# Editing a minibinder against a nematode methionine sulfoxide reductase

The surface this binder covered was made mostly of loops, with a few strand residues alongside, and it mixed aromatic side chains and glycines with charges of both signs. It belongs to peptide-methionine (R)-S-oxide reductase from Rhabditida, and the binder was a three-helix protein of 78 residues. Every structure and outcome here came from a model that predicts structures, and no binding was measured.

Target: MSRLIGLLKSASRSMAASSRGKSAMDSLGKQDPKQVTSEEWKKVLTPLEYSVAREGGTERPFSGKFDKHFESGLYVCRCCGAQLFKSDAKFKSGCGWPAFSKSVDNDLNIVRLKDTSMGMERVEVRCKQCNAHLGHVFDDGPKETGERYCINSCSIDFEK

Starting binder: QSEEEKLLKPVLKRFRRDWPYVKDWIKQDVSEEEILEYADKMVDEMAEIYNLKDKKKIERIKKRVKKFFLKAFRKFKQ

Predicted structure:
């Protein structure tokens, strides 16, 4: 019984992870984003996308195409298409980067990493499927969740 | 409270809220010009939210905000 439940949970997670939107890796003909090499990412990402999503940079504030974007739909990982945020979680934070109050299915495709760089406690968020750097999550968000995911536009894409 | 303080206080509060994230951006190779542009854009955003349309007042607020942001930027880069 418990073994079957574990298999069902694993299968459900595997199906959700493989349910992807369009992404940069589509042209590589690979199904597993964990098997994409850094060289292959460089071929399918712009220099800015690579610098941010693969090398952990941060895009210039107020420059991203999703900074003031509030259309109904789904935000997916730019690299691998994993589902990350729904439009109903997006809010105006005024910080110059896209902000979300929660992720799809409580971090289904997001991993949180402690970041002690710069002498302060921060929590980095990455795509769980391809390890793309997305941004950070803070505990100063709207009342409903108390959280603010501050996300680079060039690490995500949008689907209606 | 003066009208200037009514907009300036919220702008500085937002900057303090966002400073940990802003530091992540500016630790890259960011120029003083880029910090000044950031300050201007934040004031414009806040002026729209507070429905302030007095251009002379907005420019005075921008001057003060840029001084504050630049001081913080220089302190961080040193």
């Amino acid at each position: 019984m418990s073994r079957l439940i574990g298999l069902l949970k694993s299968a459900s997670r595997s199906m959700a992870a493989s349910s992807r939107g369009k992404s940069a890796m589509d042209s590589l003909g690979k199904q597993d984003p964990k098997q994409v090499t850094s060289e292959e990412w460089k071929k399918v990402l712009t220099p800015l996308e690579y610098s941010v999503a693969r090398e952990g940079g941060t895009e210039r504030p107020f420059s991203g195409k999703f900074d003031k974007h509030f259309e109904s739909g789904l935000y997916v990982c730019r690299c691998c298409g994993a589902q990350l945020f729904k439009s109903d979680a997006k809010f105006k934070s005024g910080c110059g980067w896209p902000a979300f109050s929660k992720s799809v299915d409580n971090d289904l495709n997001i991993v949180r990493l402690k970041d002690t760089s710069m002498g302060m406690e921060r929590v980095e968020v990455r795509c769980k499927q391809c390890n793309a750097h997305l941004g950070h999550v803070f505990d100063d968000g709207p009342k409903e969740t108390g959280e603010r995911y501050c996300i680079n536009s060039c690490s995500i894409d949008f689907e209606k | 409270q003066s009208e200037e303080e009514k907009l300036l206080k919220p702008v500085l509060k937002r900057f303090r809220r966002d400073w940990p994230y802003v530091k992540d951006w500016i630790k890259q190779d960011v120029s003083e010009e880029e910090i000044l542009e950031y300050a201007d854009k934040m004031v414009d955003e806040m002026a729209e939210i507070y429905n302030l349309k007095d251009k002379k007042k907005i420019e005075r607020i921008k001057k003060r905000v840029k001084k504050f942001f630049l001081k913080a930027f220089r302190k961080f880069k040193q």

At the outset, the binder's first helix lay across the target's T58, W97 and H136, while its second ran past the target's R60, P61, F62 and K68. Each design was built on the running best, initially the starting binder, and compared with it.

## K41→S

The binder's K41, in helix 2, rested against the target's F62. With serine there, the model rated the design less likely to bind. Serine still reached F62, though presumably covering less of the ring, and several helix 1 contacts shifted, including the loss of V22's contact with the target's W97.

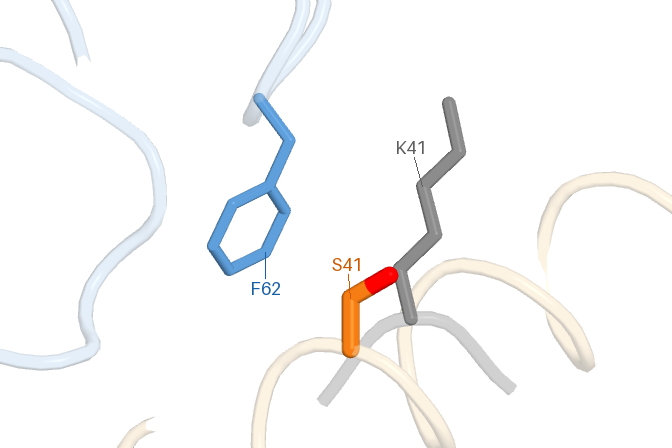
K41→S beside the target's F62, with the old side chain in gray, the new one in orange and target residues in blue. In every panel, a dashed line is a polar contact in that particular model; the text follows the consensus of the predictions, so the two can differ.

## E34→W

E34, also in helix 2, formed a salt bridge with the target's R60. Tryptophan made binding less likely, by the model, which could not place the binder with confidence. Giving up a charge pair for a bulky ring may have been responsible, but there were no reliable contacts to inspect.

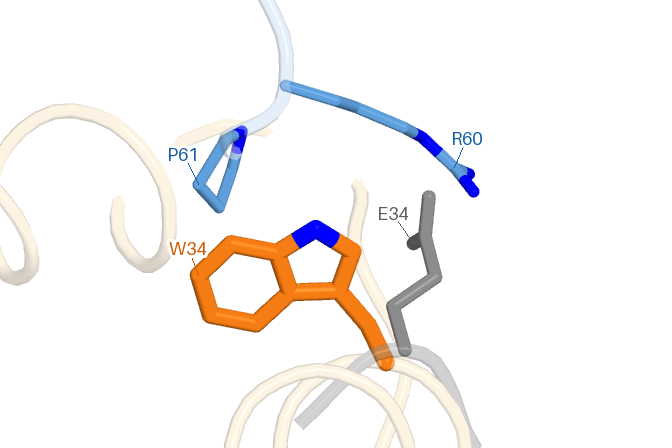
E34→W with the target's R60 and P61.

## E34→R

Arginine next replaced the same glutamate, the partner of the target's R60. The predicted likelihood of binding fell. R34 put one positive charge close to another, probably turning an attraction into a repulsion.

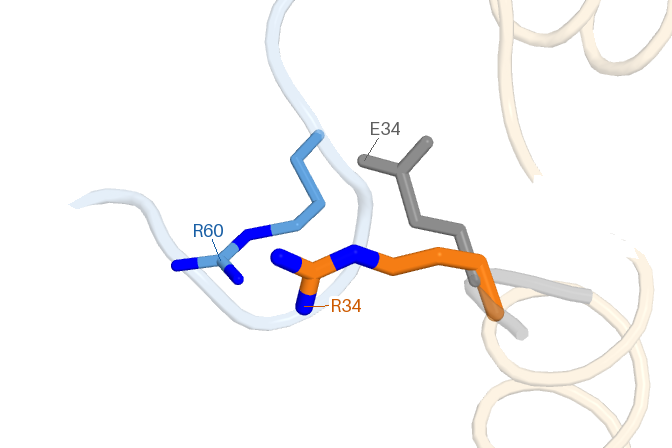
E34→R with the target's R60.

## R17→H

In helix 1, R17 hydrogen-bonded to the backbone of the target's S93, leaned on D140 and sat near the like-charged R148. The histidine design was about as likely to bind, by the model, and was not kept. H17 stayed against D140 and hydrogen-bonded to it, so the gains and losses may have cancelled.

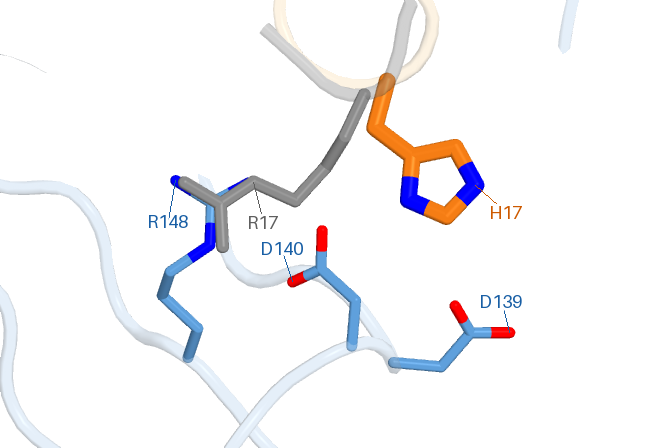
R17→H with the target's D139, D140 and R148, the old binder laid onto the new pose.

## E45→K

The binder's E45 paired with the target's K68 from helix 2. Reversing its charge gave a design the model judged less likely to bind. K45 only grazed the target's G94, and the lost salt bridge was the probable cost.

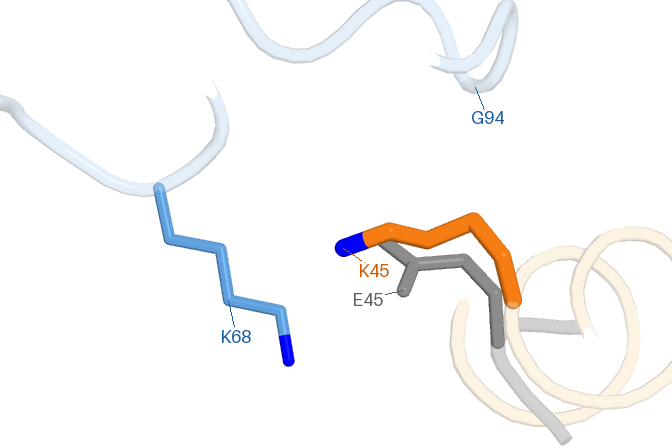
E45→K with the target's K68 and G94.

## Y21→M

Y21 projected from helix 1 against the target's T58, W97, H136, F138 and C150. With methionine, the design was far more likely to bind, by the model, and became the running best. M21 kept all those partners except F138. A slim, flexible, nonpolar chain probably fitted among them better than a rigid ring with a hydroxyl. Elsewhere, the binder's R17 gained a salt bridge to the target's D139, while R14 reached the target's R148 and E45 its F62.

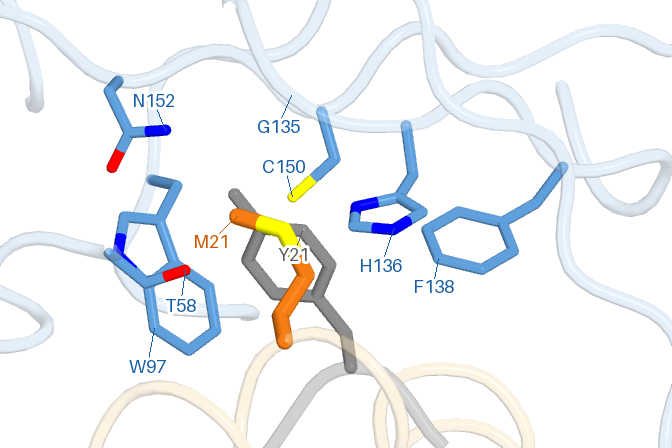
Y21→M among the target's T58, W97, H136, F138 and C150.

## R17→S + V30→P

In the new running best, R17 paired with the target's D139 and lay against D140, while the loop residue V30 had no consistent partner. Together the edits lowered the modelled likelihood of binding. S17 only skimmed the target's F138, D140 and R148, and P30 made no lasting contact. The missing salt bridge could explain this, but so could a proline stiffening the binder's loop.

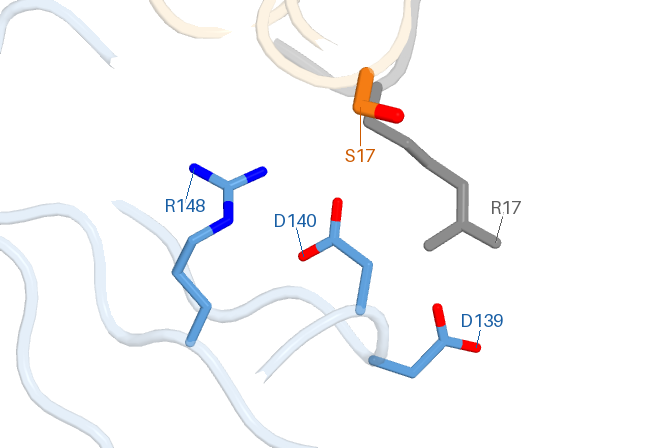
R17→S with the target's D139, D140 and R148.

## D24→S + K41→V

D24 by now only brushed the target's G56, T58, R122 and H136, and K41 still lay on its F62. This design was far less likely to bind, by the model, and its placement was uncertain. Both side chains became shorter, but no dependable contacts showed which edit mattered.

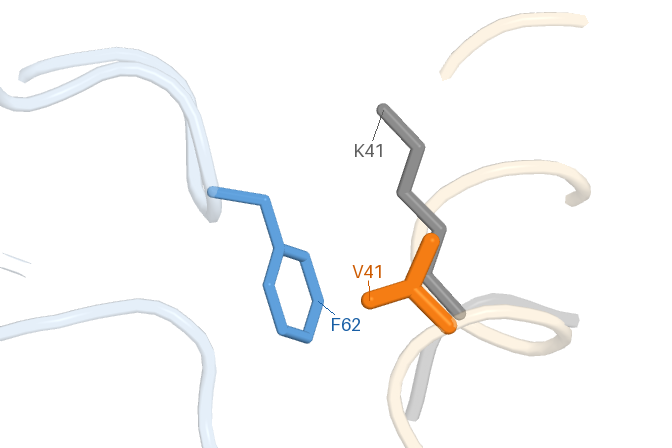
K41→V with the target's F62, the variant laid onto the earlier design's pose.

## W19→F + K41→R

The binder's W19 touched the target's M120, and K41 its F62. The model found the pair of edits less likely to give binding. F19 hardly reached the target's M120 and R122, while R41 stayed on F62 but came near the positive K68. Thinner packing, repulsion or both could have contributed.

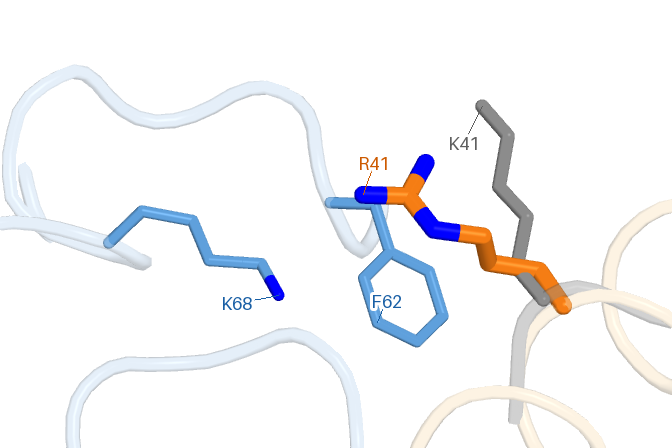
K41→R with the target's F62 and K68.

## Y38→R

Y38, in helix 2, lay against the target's P61 and F62. Arginine made binding much less likely, by the model. R38 nevertheless kept both partners, reached the target's W97 and hydrogen-bonded to the backbone of C95. The added contacts did not account for the drop; perhaps this largely nonpolar patch suited a ring better than a charge.

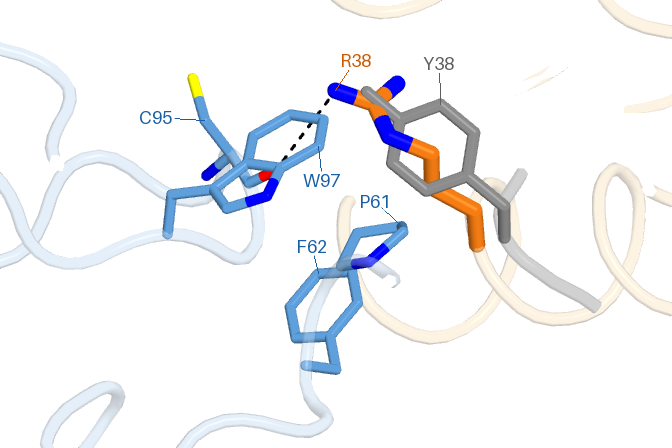
Y38→R with the target's P61, F62, C95 and W97.

## W19→L

W19, which rested on the target's M120, was next changed alone, to leucine. The predicted likelihood of binding dropped sharply. L19 scarcely touched M120, much like F19 earlier. That seemed a small loss for so large an effect, so the tryptophan may also have supported the binder's own fold.

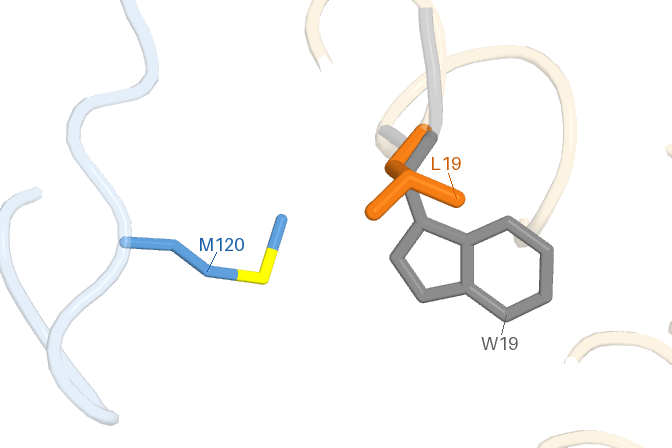
W19→L with the target's M120.

## I49→Y

I49, in helix 2, sat against the target's K92 and S93. The tyrosine design was less likely to bind, by the model. Y49 found no stable partner, and the binder's R14 lost its bonds to the target's S93 and D140. The larger ring probably fitted poorly against this loop.

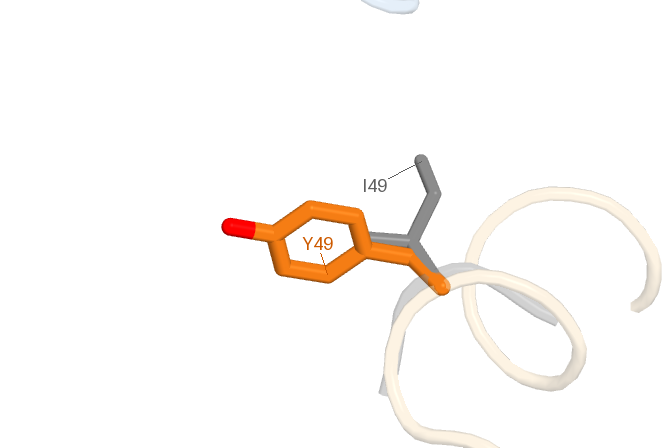
I49→Y, with the old binder laid onto the new pose and no target residue near enough to draw.

## W25→Y + E45→Y

W25 covered the target's R60 and P61, while E45 touched its F62 and G94 and paired with K68. With two tyrosines, the model considered binding less likely. Y25 kept both partners, and Y45 spread over the target's F62, K68, K92 and G94. However, the salt bridge to K68 was gone, as was the one from the binder's E34 to R60. Wider packing apparently did not compensate, though neither edit was tested alone.

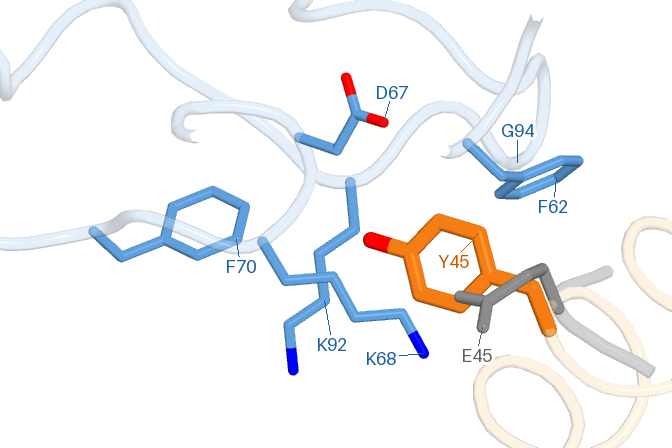
E45→Y with the target's F62, K68, K92 and G94.

## R14→K + E45→K

R14 hydrogen-bonded to the backbone of the target's S93, paired with D140 and lay against C95 and the like-charged R148. E45 held the target's K68 and touched F62 and G94. The double lysine design came out far less likely to bind, by the model. K14 retained only the S93 bond and K45 only the F62 contact. E45→K had already hurt the starting binder, and losing a second salt bridge plausibly added to the damage.

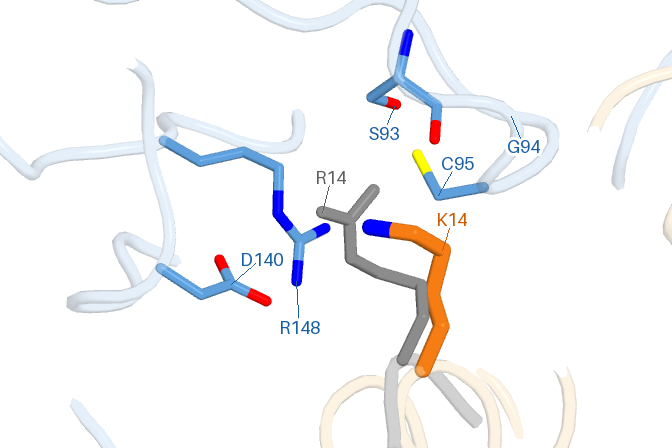
R14→K with the target's S93, G94, C95, D140 and R148.

## Q28→S

From the loop after helix 1, Q28 hydrogen-bonded to the backbone of the target's T58. Serine left the modelled likelihood of binding essentially unchanged, and the running best stayed. S28 made no regular contact, suggesting that this hydrogen bond contributed little.

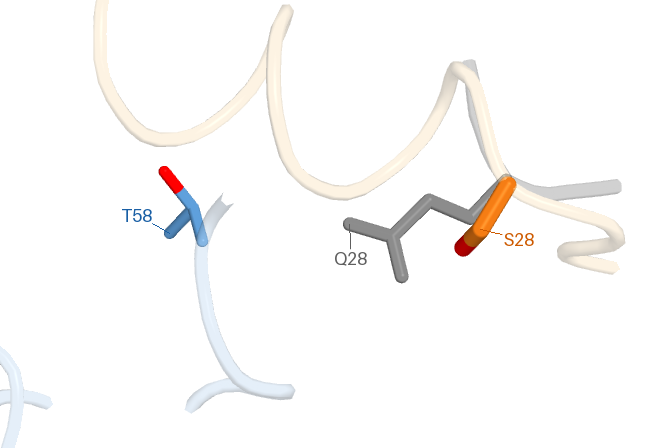
Q28→S with the target's T58.

## M21→G + E48→W

M21 nestled among the target's T58, W97, H136 and C150, whereas E48 had no steady partner. By the model, this design was much less likely to bind. G21 made only glancing contact with the target's W97 and F138, and W48 with its K92. The binder's R14 also lost its salt bridge to D140. Emptying the methionine's site and loosening the helix with glycine seemed the likeliest cause, although W48 could have contributed.

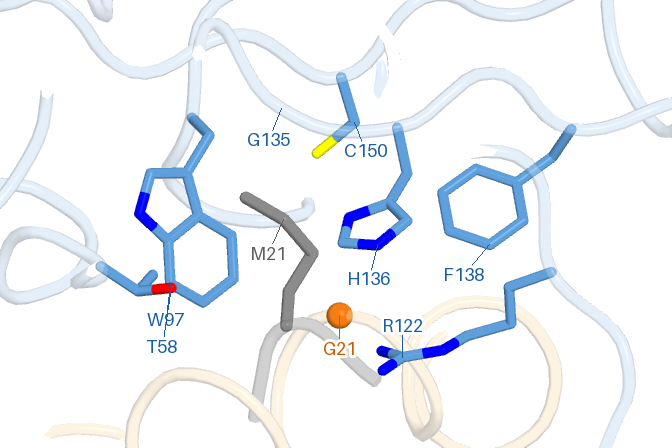
M21→G among the target's T58, W97, H136, F138 and C150.

## R14→L + Q28→A

R14 engaged the target's S93, C95, D140 and R148, and Q28 the backbone of its T58. Binding became far less likely in the model. L14 lay on the target's G94 and C95 without polar bonds, and A28 had no lasting contact. Since shortening Q28 to serine had been tolerated, suspicion fell mainly on the loss of the arginine.

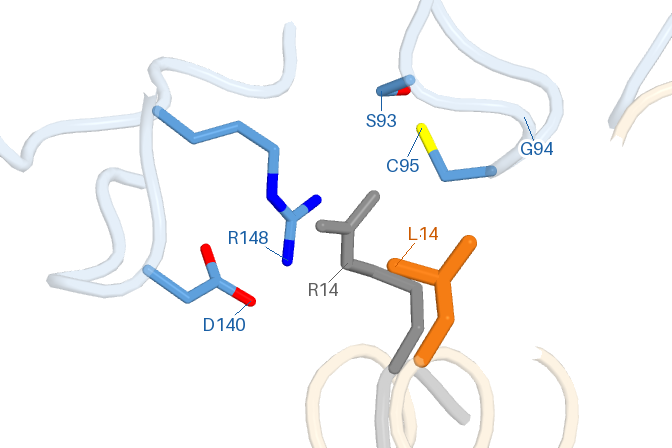
R14→L with the target's S93, G94, C95, D140 and R148.

## I49→L

I49, against the target's K92 and S93, was exchanged for its isomer. The model saw no real difference in the likelihood of binding, and the edit was not carried forward. L49 kept both partners, consistent with a site that accepted an aliphatic side chain of this size.

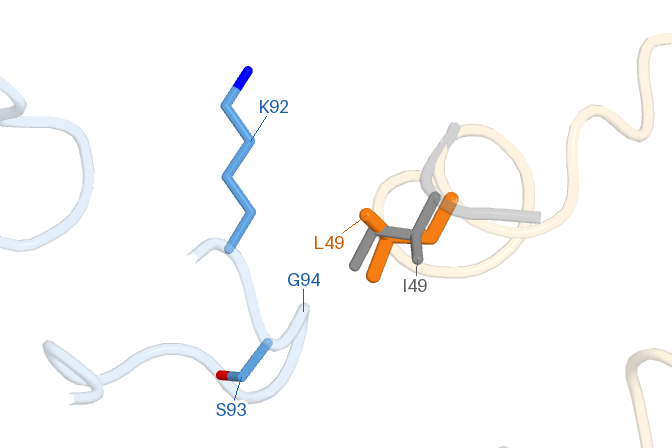
I49→L with the target's K92, S93 and G94.

## D24→N + E34→D

D24 lightly touched the target's G56, T58, R122 and H136, while E34 lay against its R60 and formed a salt bridge with it. This design was more likely to bind, by the model, and became the running best. N24 hydrogen-bonded to the backbone of the target's G56, D34 preserved the salt bridge, and the backbone of the binder's M21 gained a hydrogen bond to T58. An amide can donate to a backbone carbonyl where a carboxylate cannot, which may have helped, but the two edits were never separated.

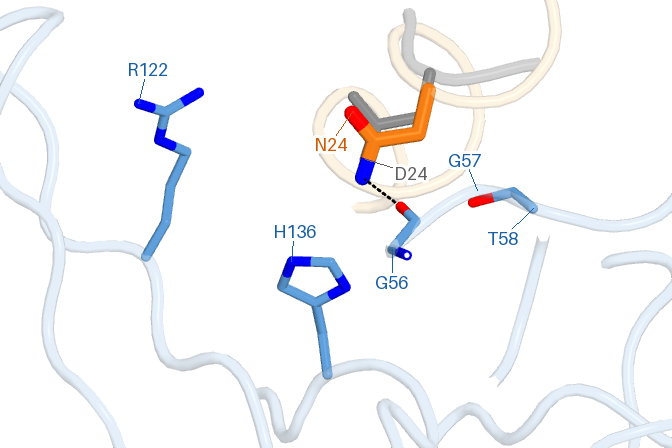
D24→N with the target's G56, G57, T58, R122 and H136.

## What this target wants from a binder

The best design overall carried Y21→M, D24→N and E34→D. By the model, it was far more likely to bind than the starting binder, and its interface was predicted with confidence.

Final binder: QSEEEKLLKPVLKRFRRDWPMVKNWIKQDVSEEDILEYADKMVDEMAEIYNLKDKKKIERIKKRVKKFFLKAFRKFKQ

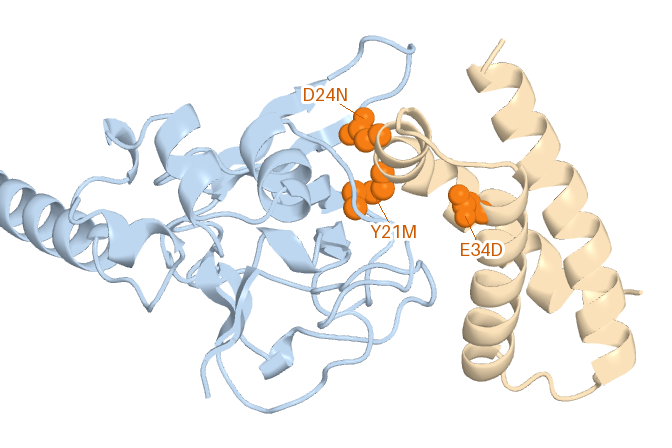
The final complex, with the target in pale blue, the binder in pale orange and side chains that differ from the start as orange spheres.

The predictions favored a flexible, nonpolar methionine at binder position 21, among the target's T58, W97, H136 and C150. They also favored Y38 on the target's P61 and F62, K41 on F62, a medium aliphatic residue at 49 against K92 and S93, and tryptophan at 19, perhaps for the fold's sake. W25 lay over the target's R60 and P61, though it was never edited alone.

Around this packing, the model preferred complementary charges: acids at binder positions 34 and 45, facing the target's R60 and K68, and, on the evidence of paired edits, arginine at 14, reaching D140 and the S93 backbone. Asparagine at 24 was favored in combination with D34. Position 28 tolerated serine, and 17 tolerated histidine in the starting binder.

The predictions argued against positive charges at 34, 38 or 45, bulky rings at 34 or 49, and smaller side chains at 19 or 41. They also gave no reason to add contacts for their own sake, since R38 touched more of the target than the tyrosine it replaced and was far less likely to bind, by the model.